Greasy and charged side chains lie close together at this site on a bacterial PilZ domain-containing protein. Its strands and loops offer phenylalanine, isoleucine, valine and proline among arginine, aspartate and glutamate. A binder has to cover the nonpolar surface without leaving nearby charges short of water or partners.

Target sequence: MMDSGAGNSAGSDRKGKADRQFHRDYVVLRAIMSINEETPVSCGLMDISVGGAKCKMDFGEPKEKDKILLFVEAIGFRGKGSVIRTYYTPTGLEVAIKFDELQKDIPGKMLQYKIRSHESKLWKKQRR

Starting design, an 88-residue minibinder: QKKLKLDFKKFYEKYKNDRELMQKELIKIVKKKFGLKDYDPDDPDDQEELMAILREIYGKLSKEDKKVFQKIMIFLEGLDEAEKKMKQ

Predicted complex (target, then binder):
């Protein structure tokens, strides 16, 4: 249903082109990144693990070896790392970050986030 | 012609208290000066076109204007409170 651009789907305007041309395995959450202690930039968190993260950069061009402070408010994550790889894709620059220290709390933070997200959807659905 | 004459610092200071108005005015500027056509905020293709234009604008900015541009983007995304928490 959500992918249906079929005939009479009025929702198509709001999601009208939502199904077309996605590489949509990328952005899990919005995040903020400081590069070399400079003014923070917004970015997309594509993936995160105890050892690192992958981010999609809307603006700014972190380079290999740049020092990163990554903040992901939705999961309460704040961690330092460095850029170990960059990739240009059709939709922008992706960067792989290795954390300075293992972030052992990340599985729990991601689980807590998923629980909160599921509960929020249930509350909205039950509101009639 | 995509000649940039926008004073990003003045733009930010003028609209920093009204996120919805700042977004509207930014879109208006991009339409008028940078060739953004009909813009439907729910259309992913239009969103991608806007982002491509914004990235091009960003690339031409001085270092100082890039900082202000990022403050504008953080504000429009609603990440200004998260930015404060990051700096704690």
């Amino acid at each position: 249903m959500m992918d249906s651009g079929a005939g009479n789907s009025a929702g198509s305007d709001r999601k009208g082109k939502a199904d077309r041309q996605f590489h949509r395995d990328y952005v899990v959450l919005r995040a903020i990144m400081s590069i070399n202690e400079e003014t923070p930039v917004s970015c997309g968190l594509m993936d995160i693990s105890v050892g690192g993260a992958k981010c999609k950069m809307d603006f700014g061009e972190p380079k290999e070896k740049d020092k990163i402070l990554l903040f992901v408010e939705a999961i309460g994550f704040r961690g330092k790392g460095s850029v170990i790889r960059t990739y240009y894709t059709p939709t922008g620059l992706e960067v792989a970050i290795k954390f300075d220290e293992l972030q052992k709390d990340i599985p729990g933070k991601m689980l807590q986030y998923k629980i909160r997200s599921h509960e929020s959807k249930l509350w909205k659905k039950q509101r009639r | 012609q995509k000649k940039l004459k926008l004073d990003f610092k003045k733009f930010y200071e003028k609209y920093k208290n009204d996120r919805e108005l700042m977004q509207k005015e930014l879109i208006k500027i991009v339409k008028k000066k940078f060739g953004l056509k009909d813009y439907d905020p729910d259309d992913p293709d239009d969103q991608e076109e806007l982002m491509a234009i914004l990235r091009e604008i960003y690339g031409k900015l001085s270092k100082e204007d890039k900082k202000v541009f990022q403050k504008i983007m953080i504000f429009l995304e609603g990440l200004d409170e998260a930015e404060k928490k990051m700096k704690q």

Every structure and outcome here is a computed prediction, not a laboratory measurement.

At the start, binder helices 3 and 4 gather around the target's Phe59, and helix 4 also runs along target residues Thr39 to Ser42. Helix 5 lies against the strands bearing the target's Ile32 and Phe71. This design is the first running best.

## Round 1: Met86Glu

After Met86Glu, the binder is predicted to show a large loss in affinity relative to the running best. Met86, in helix 5, nestles among the target's Ile32, Met33, Ser34, Pro40, Leu69 and Phe71, with a backbone hydrogen bond to target Arg78. The glutamate variant has no reliable placement, probably because burying a carboxylate in such nonpolar surroundings is costly. Methionine stays.

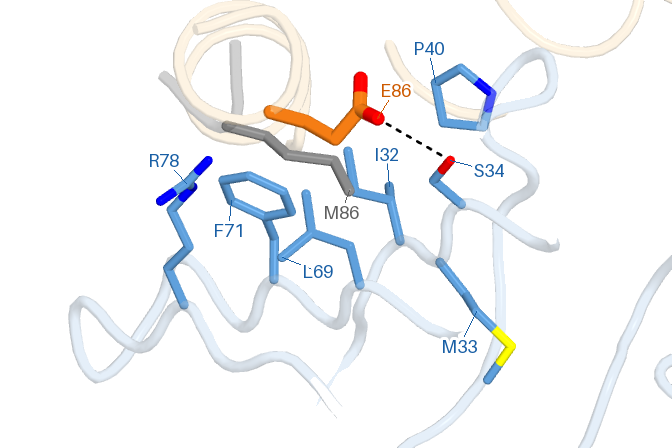
Met86Glu beside target Ile32, Pro40, Leu69 and Phe71, with the old side chain gray, the new one orange and target residues blue. Here and below, any dashes link polar atoms that lie close in one sampled model; a bond that most other predictions lack is treated as absent in the text.

## Round 2: Asp42His and Ala82Met

Under Asp42His and Ala82Met, the modelled interface becomes weaker. In helix 5, Ala82 touches the target's Phe71 and Glu73, and methionine extends that reach to Ala31 and Ile32. In a binder loop, His42 hydrogen-bonds to the backbone of target Lys17, where aspartate had no lasting partner. The binder's Gln23, Leu50 and Leu54 also meet target Phe22. These added contacts do not explain the loss, and neither mutation can be singled out. Both are dropped.

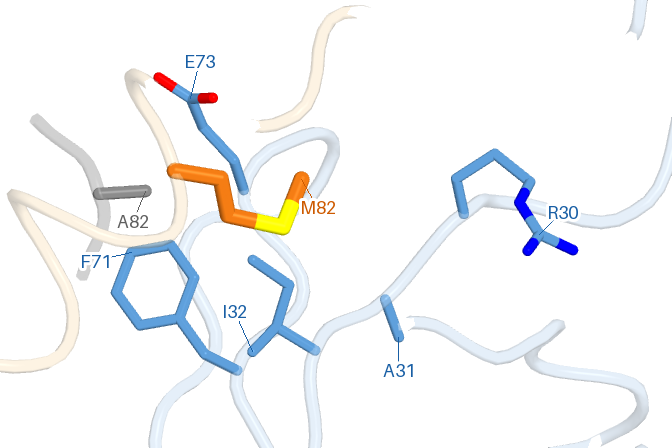
Ala82Met with target Ala31, Ile32, Phe71 and Glu73.

## Round 3: Asp43His and Gln70Lys

Asp43His with Gln70Lys gives a better predicted binder. In helix 4, Gln70 touches the target's Val41, while the longer lysine also reaches Thr39. The binder settles a little differently, and its Arg55 loses a hydrogen bond to the backbone of target Asp58. Binder loop position 43 has no persistent contact before or after. Lysine's reach may be what helps, but the mutations are not tested apart. Both enter the running best.

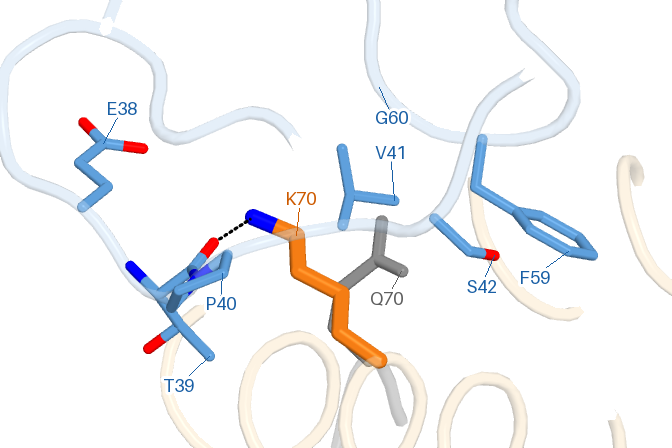
Gln70Lys with target residues Glu38 to Ser42, Phe59 and Gly60.

## Round 4: Lys70Phe

After Lys70Phe, the binder is expected to gain affinity over the running best. The ring keeps lysine's contacts with target Thr39 and Val41 and adds Pro40, Phe59 and Gly60, bridging two stretches of the target. The binder's Tyr58 now also rests against target Glu61 and hydrogen-bonds to it and to the Gly60 backbone. A broad, flat side chain appears to fill this space and help seat helix 3. Phe70 is carried forward.

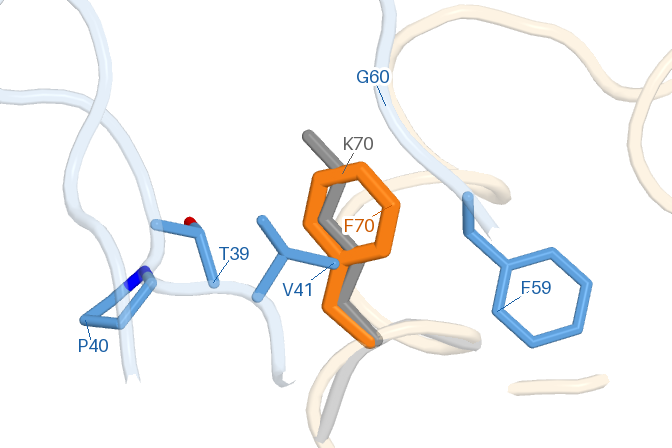
Lys70Phe with target Thr39, Pro40, Val41, Phe59 and Gly60, the old binder laid onto the new pose.

## Round 5: Asp38Glu

Under Asp38Glu, the predicted interface becomes neither stronger nor weaker. This binder loop position keeps its charge and has no regular target contact with either residue. Elsewhere, binder Lys85 adds a contact with its salt-bridge partner, target Glu73, to no evident benefit. Asp38 stays.

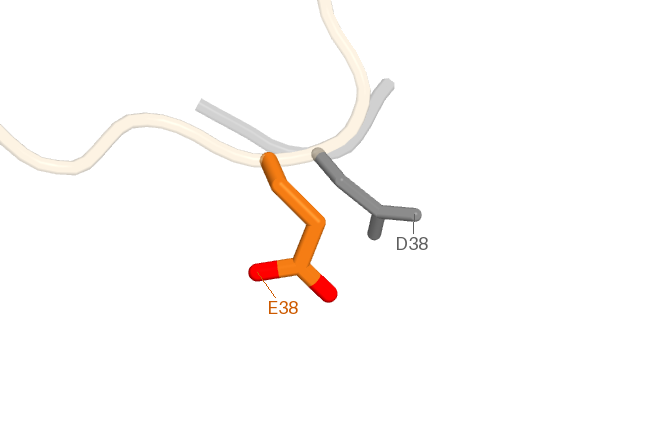
Asp38Glu, with no target residue close enough to be drawn.

## Round 6: Asp40Ser and Arg55Leu

Asp40Ser with Arg55Leu makes a much worse binder in the prediction. Arg55, in helix 3, only grazes the target's Asp58, Phe59 and Thr91. The variant docks differently, with Leu55 against target Lys114, Ile115 and His118. Binder loop position 40 stays out of steady contact. A new greasy patch may favor the other arrangement, though the serine could also contribute. Neither is kept.

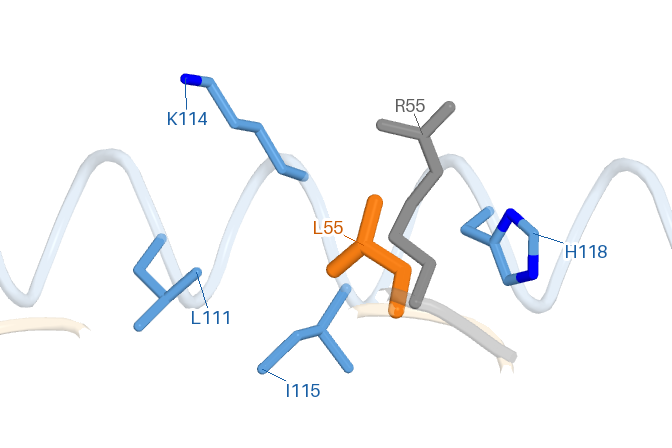
Arg55Leu with target Leu111, Lys114, Ile115 and His118, the old binder laid onto the new pose.

## Round 7: Asp42Glu

After Asp42Glu, the binder's computed affinity is on a par with the running best. The extra methylene lengthens this acidic loop residue without finding it a lasting partner on the target. Asp42 remains.

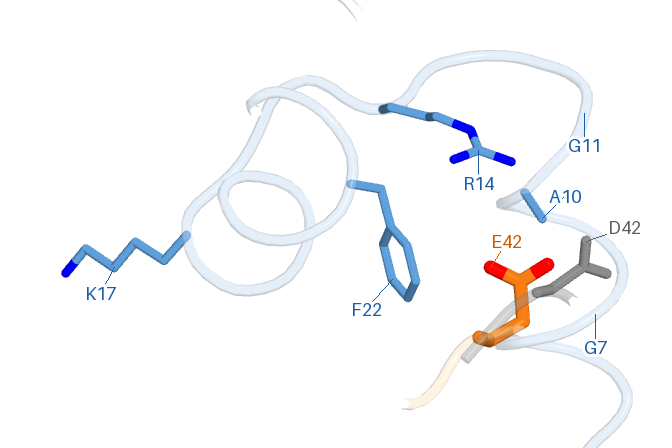
Asp42Glu with target Arg14, Lys17 and Phe22 among the residues drawn.

## Round 8: Phe70Ile

Under Phe70Ile, the interface is predicted to become far weaker. Isoleucine still touches target Val41 and Phe59 but gives up Thr39, Pro40 and Gly60. The binder moves, and its Tyr58 loses its hydrogen bonds to target Gly60 and Glu61. New contacts from binder Lys85 to target Glu73 and Arg78 do not compensate. Being hydrophobic seems insufficient here, since a compact, branched side chain cannot span what the ring covers. Phe70 stays.

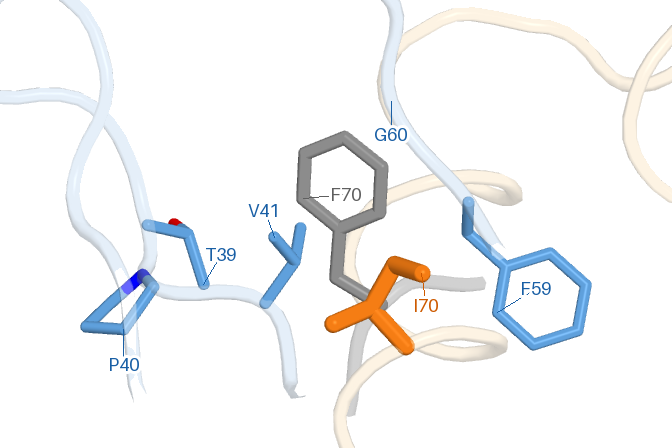
Phe70Ile with target Thr39, Pro40, Val41, Phe59 and Gly60.

## Round 9: Glu77Ser and Glu83Leu

Glu77Ser with Glu83Leu yields a far worse predicted binder, with no dependable docking arrangement. Glu77, in helix 4, forms a salt bridge with target Arg30 and a hydrogen bond with target Ser42, whereas Glu83, in helix 5, merely brushes target Ile32 and Pro40. Serine is short and uncharged, so losing the salt bridge is the likelier cause, though it is not isolated. Both glutamates remain.

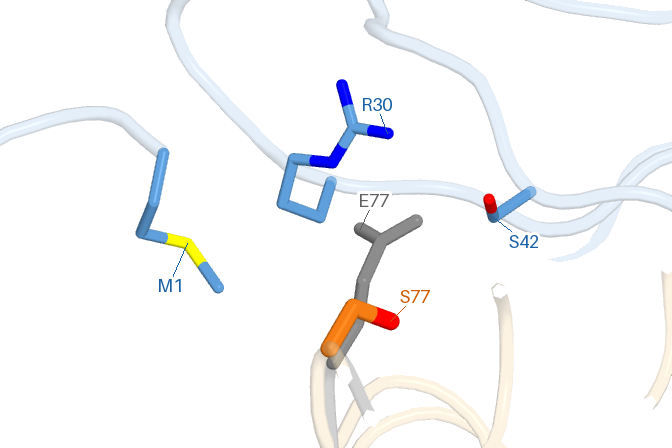
Glu77Ser with target Met1, Arg30 and Ser42, the variant laid onto the earlier design's pose.

## Round 10: Glu83Arg and Lys85Glu

After Glu83Arg and Lys85Glu, the binder is expected to lose much affinity relative to the running best. Lys85 lies against target Phe71 and pairs with target Glu73, so glutamate would set like charges together. Arg83 reverses a second helix 5 charge, at the fringe of target Ile32 and Pro40. The variant cannot be placed with confidence, and either reversal may contribute. Both are discarded.

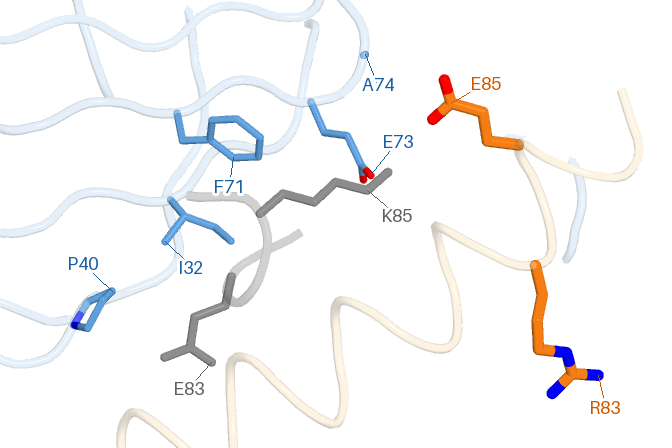
Lys85Glu and Glu83Arg with target Ile32, Pro40, Phe71 and Glu73, the variant laid onto the earlier design's pose.

## Round 11: Phe70Pro

Under Phe70Pro, the computed interface weakens sharply. Of the ring's target partners, proline retains only Val41. Binder Tyr58 lets go of target Glu61, and binder Lys67 of target Thr39, although binder Arg55 gains contact with target Asp58. Proline covers little surface and, lacking an amide hydrogen, may also disturb helix 4. Phe70 is retained.

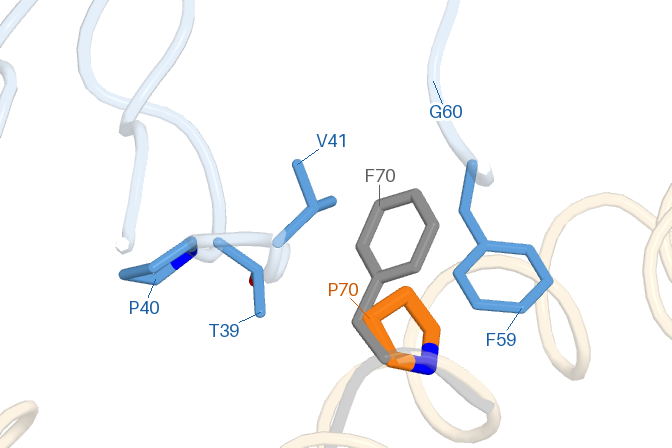
Phe70Pro with target Thr39, Pro40, Val41, Phe59 and Gly60.

## Round 12: Phe69Leu and Leu79Met

Phe69Leu with Leu79Met produces a much poorer binder by prediction. Phe69, in helix 4, presses against target Phe59, and Leu79, in helix 5, against target Arg30 and Ile32. Both replacements remain nonpolar, yet no trustworthy arrangement emerges. Shape may matter, as one mutation removes an aromatic ring and the other trades a branched side chain for a flexible one. Their effects cannot be separated, and neither is adopted.

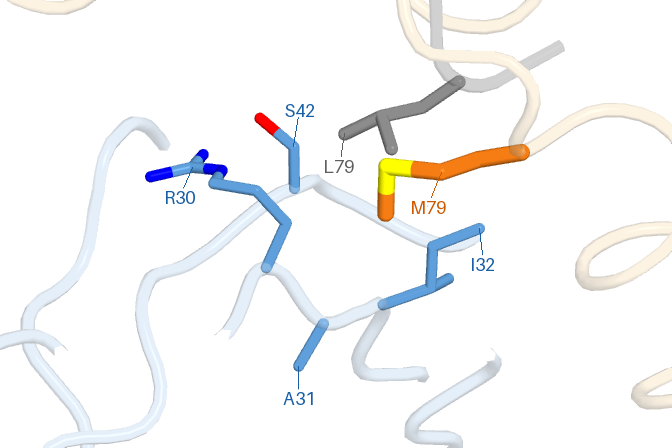
Leu79Met with target Arg30, Ala31, Ile32 and Ser42.

## Round 13: Asp42Thr

After Asp42Thr, predicted affinity is about level with the running best. Threonine removes the loop residue's charge and, like aspartate, holds no consistent target contact. The charge appears dispensable, but nothing is gained and Asp42 stays.

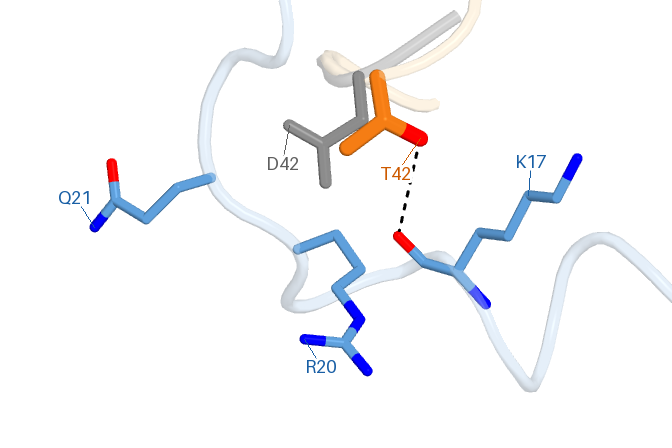
Asp42Thr with target Lys17, Arg20 and Gln21, the old binder laid onto the new pose.

## Round 14: Met73His

Under Met73His, the modelled interface becomes much weaker. Met73, in helix 4, leans on target Phe59; histidine keeps that contact and adds a hydrogen bond to target Ser42. The binder is displaced, however. Its Arg55 regains the bond to the target's Asp58 backbone, while its Tyr58 loses the bonds to target Gly60 and Glu61. A rigid polar ring probably fits here less well than pliable methionine, which is kept.

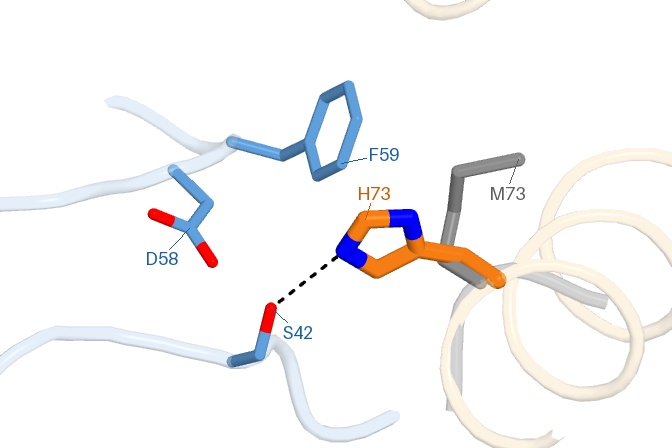
Met73His with target Ser42, Asp58 and Phe59, the old binder laid onto the new pose.

## Round 15: Asp42Leu and Tyr58Arg

Asp42Leu with Tyr58Arg gives a far worse predicted binder, whose position on the target is unresolved. Tyr58, in helix 3, combines contact with target Phe59 and Glu61 with hydrogen bonds to Glu61 and the Gly60 backbone. Arginine might pair with the glutamate but cannot reproduce the phenol's shape. Binder Asp42 has no regular partner and tolerates glutamate and threonine, so suspicion falls on Arg58, although leucine is not tested alone. Both are dropped.

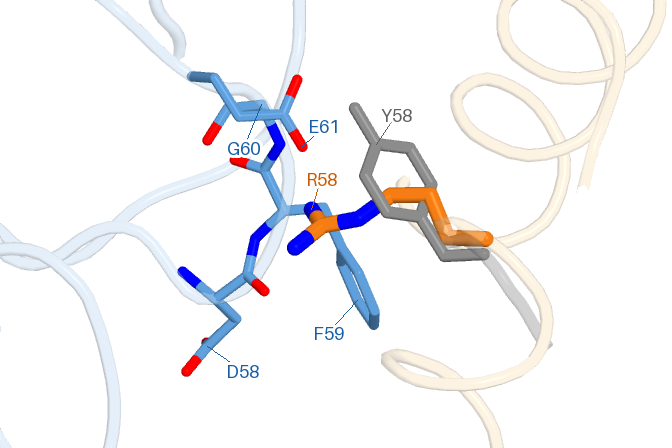
Tyr58Arg with target Asp58, Phe59, Gly60 and Glu61, the variant laid onto the earlier design's pose.

## Round 16: Asp42Ser

After Asp42Ser, the binder is expected to roughly match the running best in affinity. Neither the acid nor the small hydroxyl engages the target steadily from this loop, which suggests that the position adds little to recognition. The running best is unchanged.

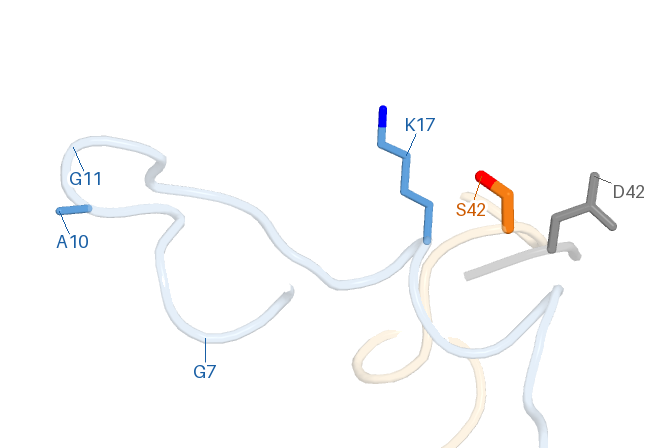
Asp42Ser with target Gly7, Ala10, Gly11 and Lys17.

## Round 17: Asp46Tyr

Under Asp46Tyr, the predicted interface is about as strong as before. This helix 3 position makes no sustained target contact as either residue, so the new ring apparently has nothing to cover. Asp46 stays.

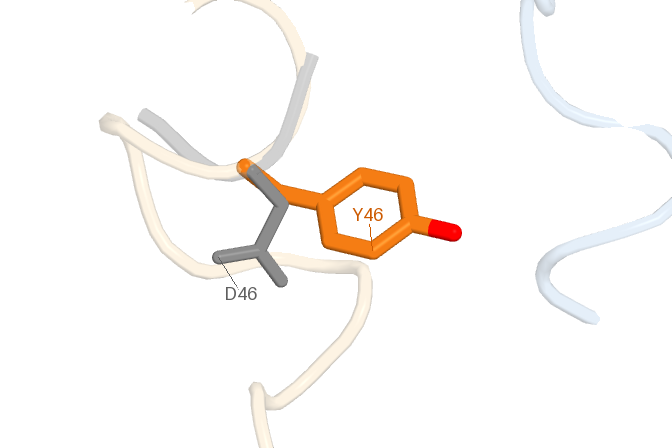
Asp46Tyr, the old binder laid onto the new pose, with no target residue near enough to be drawn.

## The final design

The best design overall comes from round 4 and differs from the start by Asp43His and Gln70Phe. It is predicted to bind far better than the starting design, with a confidently modelled interface.

Final sequence: QKKLKLDFKKFYEKYKNDRELMQKELIKIVKKKFGLKDYDPDHPDDQEELMAILREIYGKLSKEDKKVFFKIMIFLEGLDEAEKKMKQ

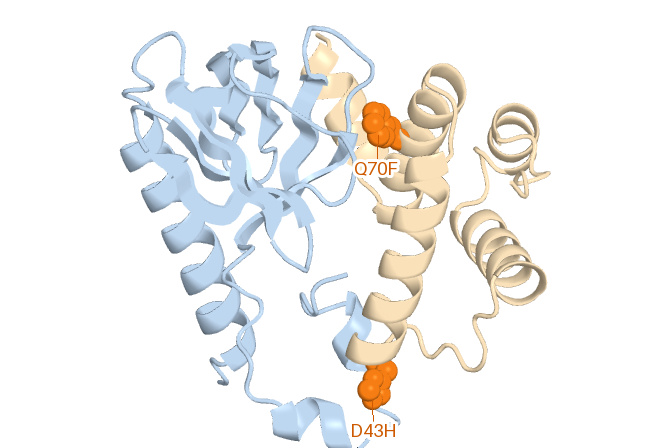
The final complex, with the target pale blue, the binder pale orange and side chains that differ from the start as orange spheres.

## What this target wants

The predictions favor a binder that surrounds the target's Phe59 with nonpolar side chains, here Met51, Leu54, Tyr58, Phe69, Phe70 and Met73. Binder position 70 does best with a broad aromatic ring that also reaches target Thr39 to Val41, accompanied by Tyr58's hydrogen bonds to target Gly60 and Glu61. On the strands, the predictions favor a long nonpolar side chain at binder position 86, among target Ile32, Leu69 and Phe71.

The favored design also matches the flanking charges, with binder Glu77 against target Arg30 and binder Lys85 against target Glu73. Support for these, and for binder Arg55, Tyr58, Phe69 and Leu79, comes from paired mutations and is less certain.

The predictions disfavor an acid at binder position 86, histidine at 73, and isoleucine or proline at 70. The single mutations tried at binder positions 38, 42 and 46 make little difference. An added hydrogen bond or contact is no assurance of better predicted binding, especially when it comes at the expense of the fit around the target's Phe59.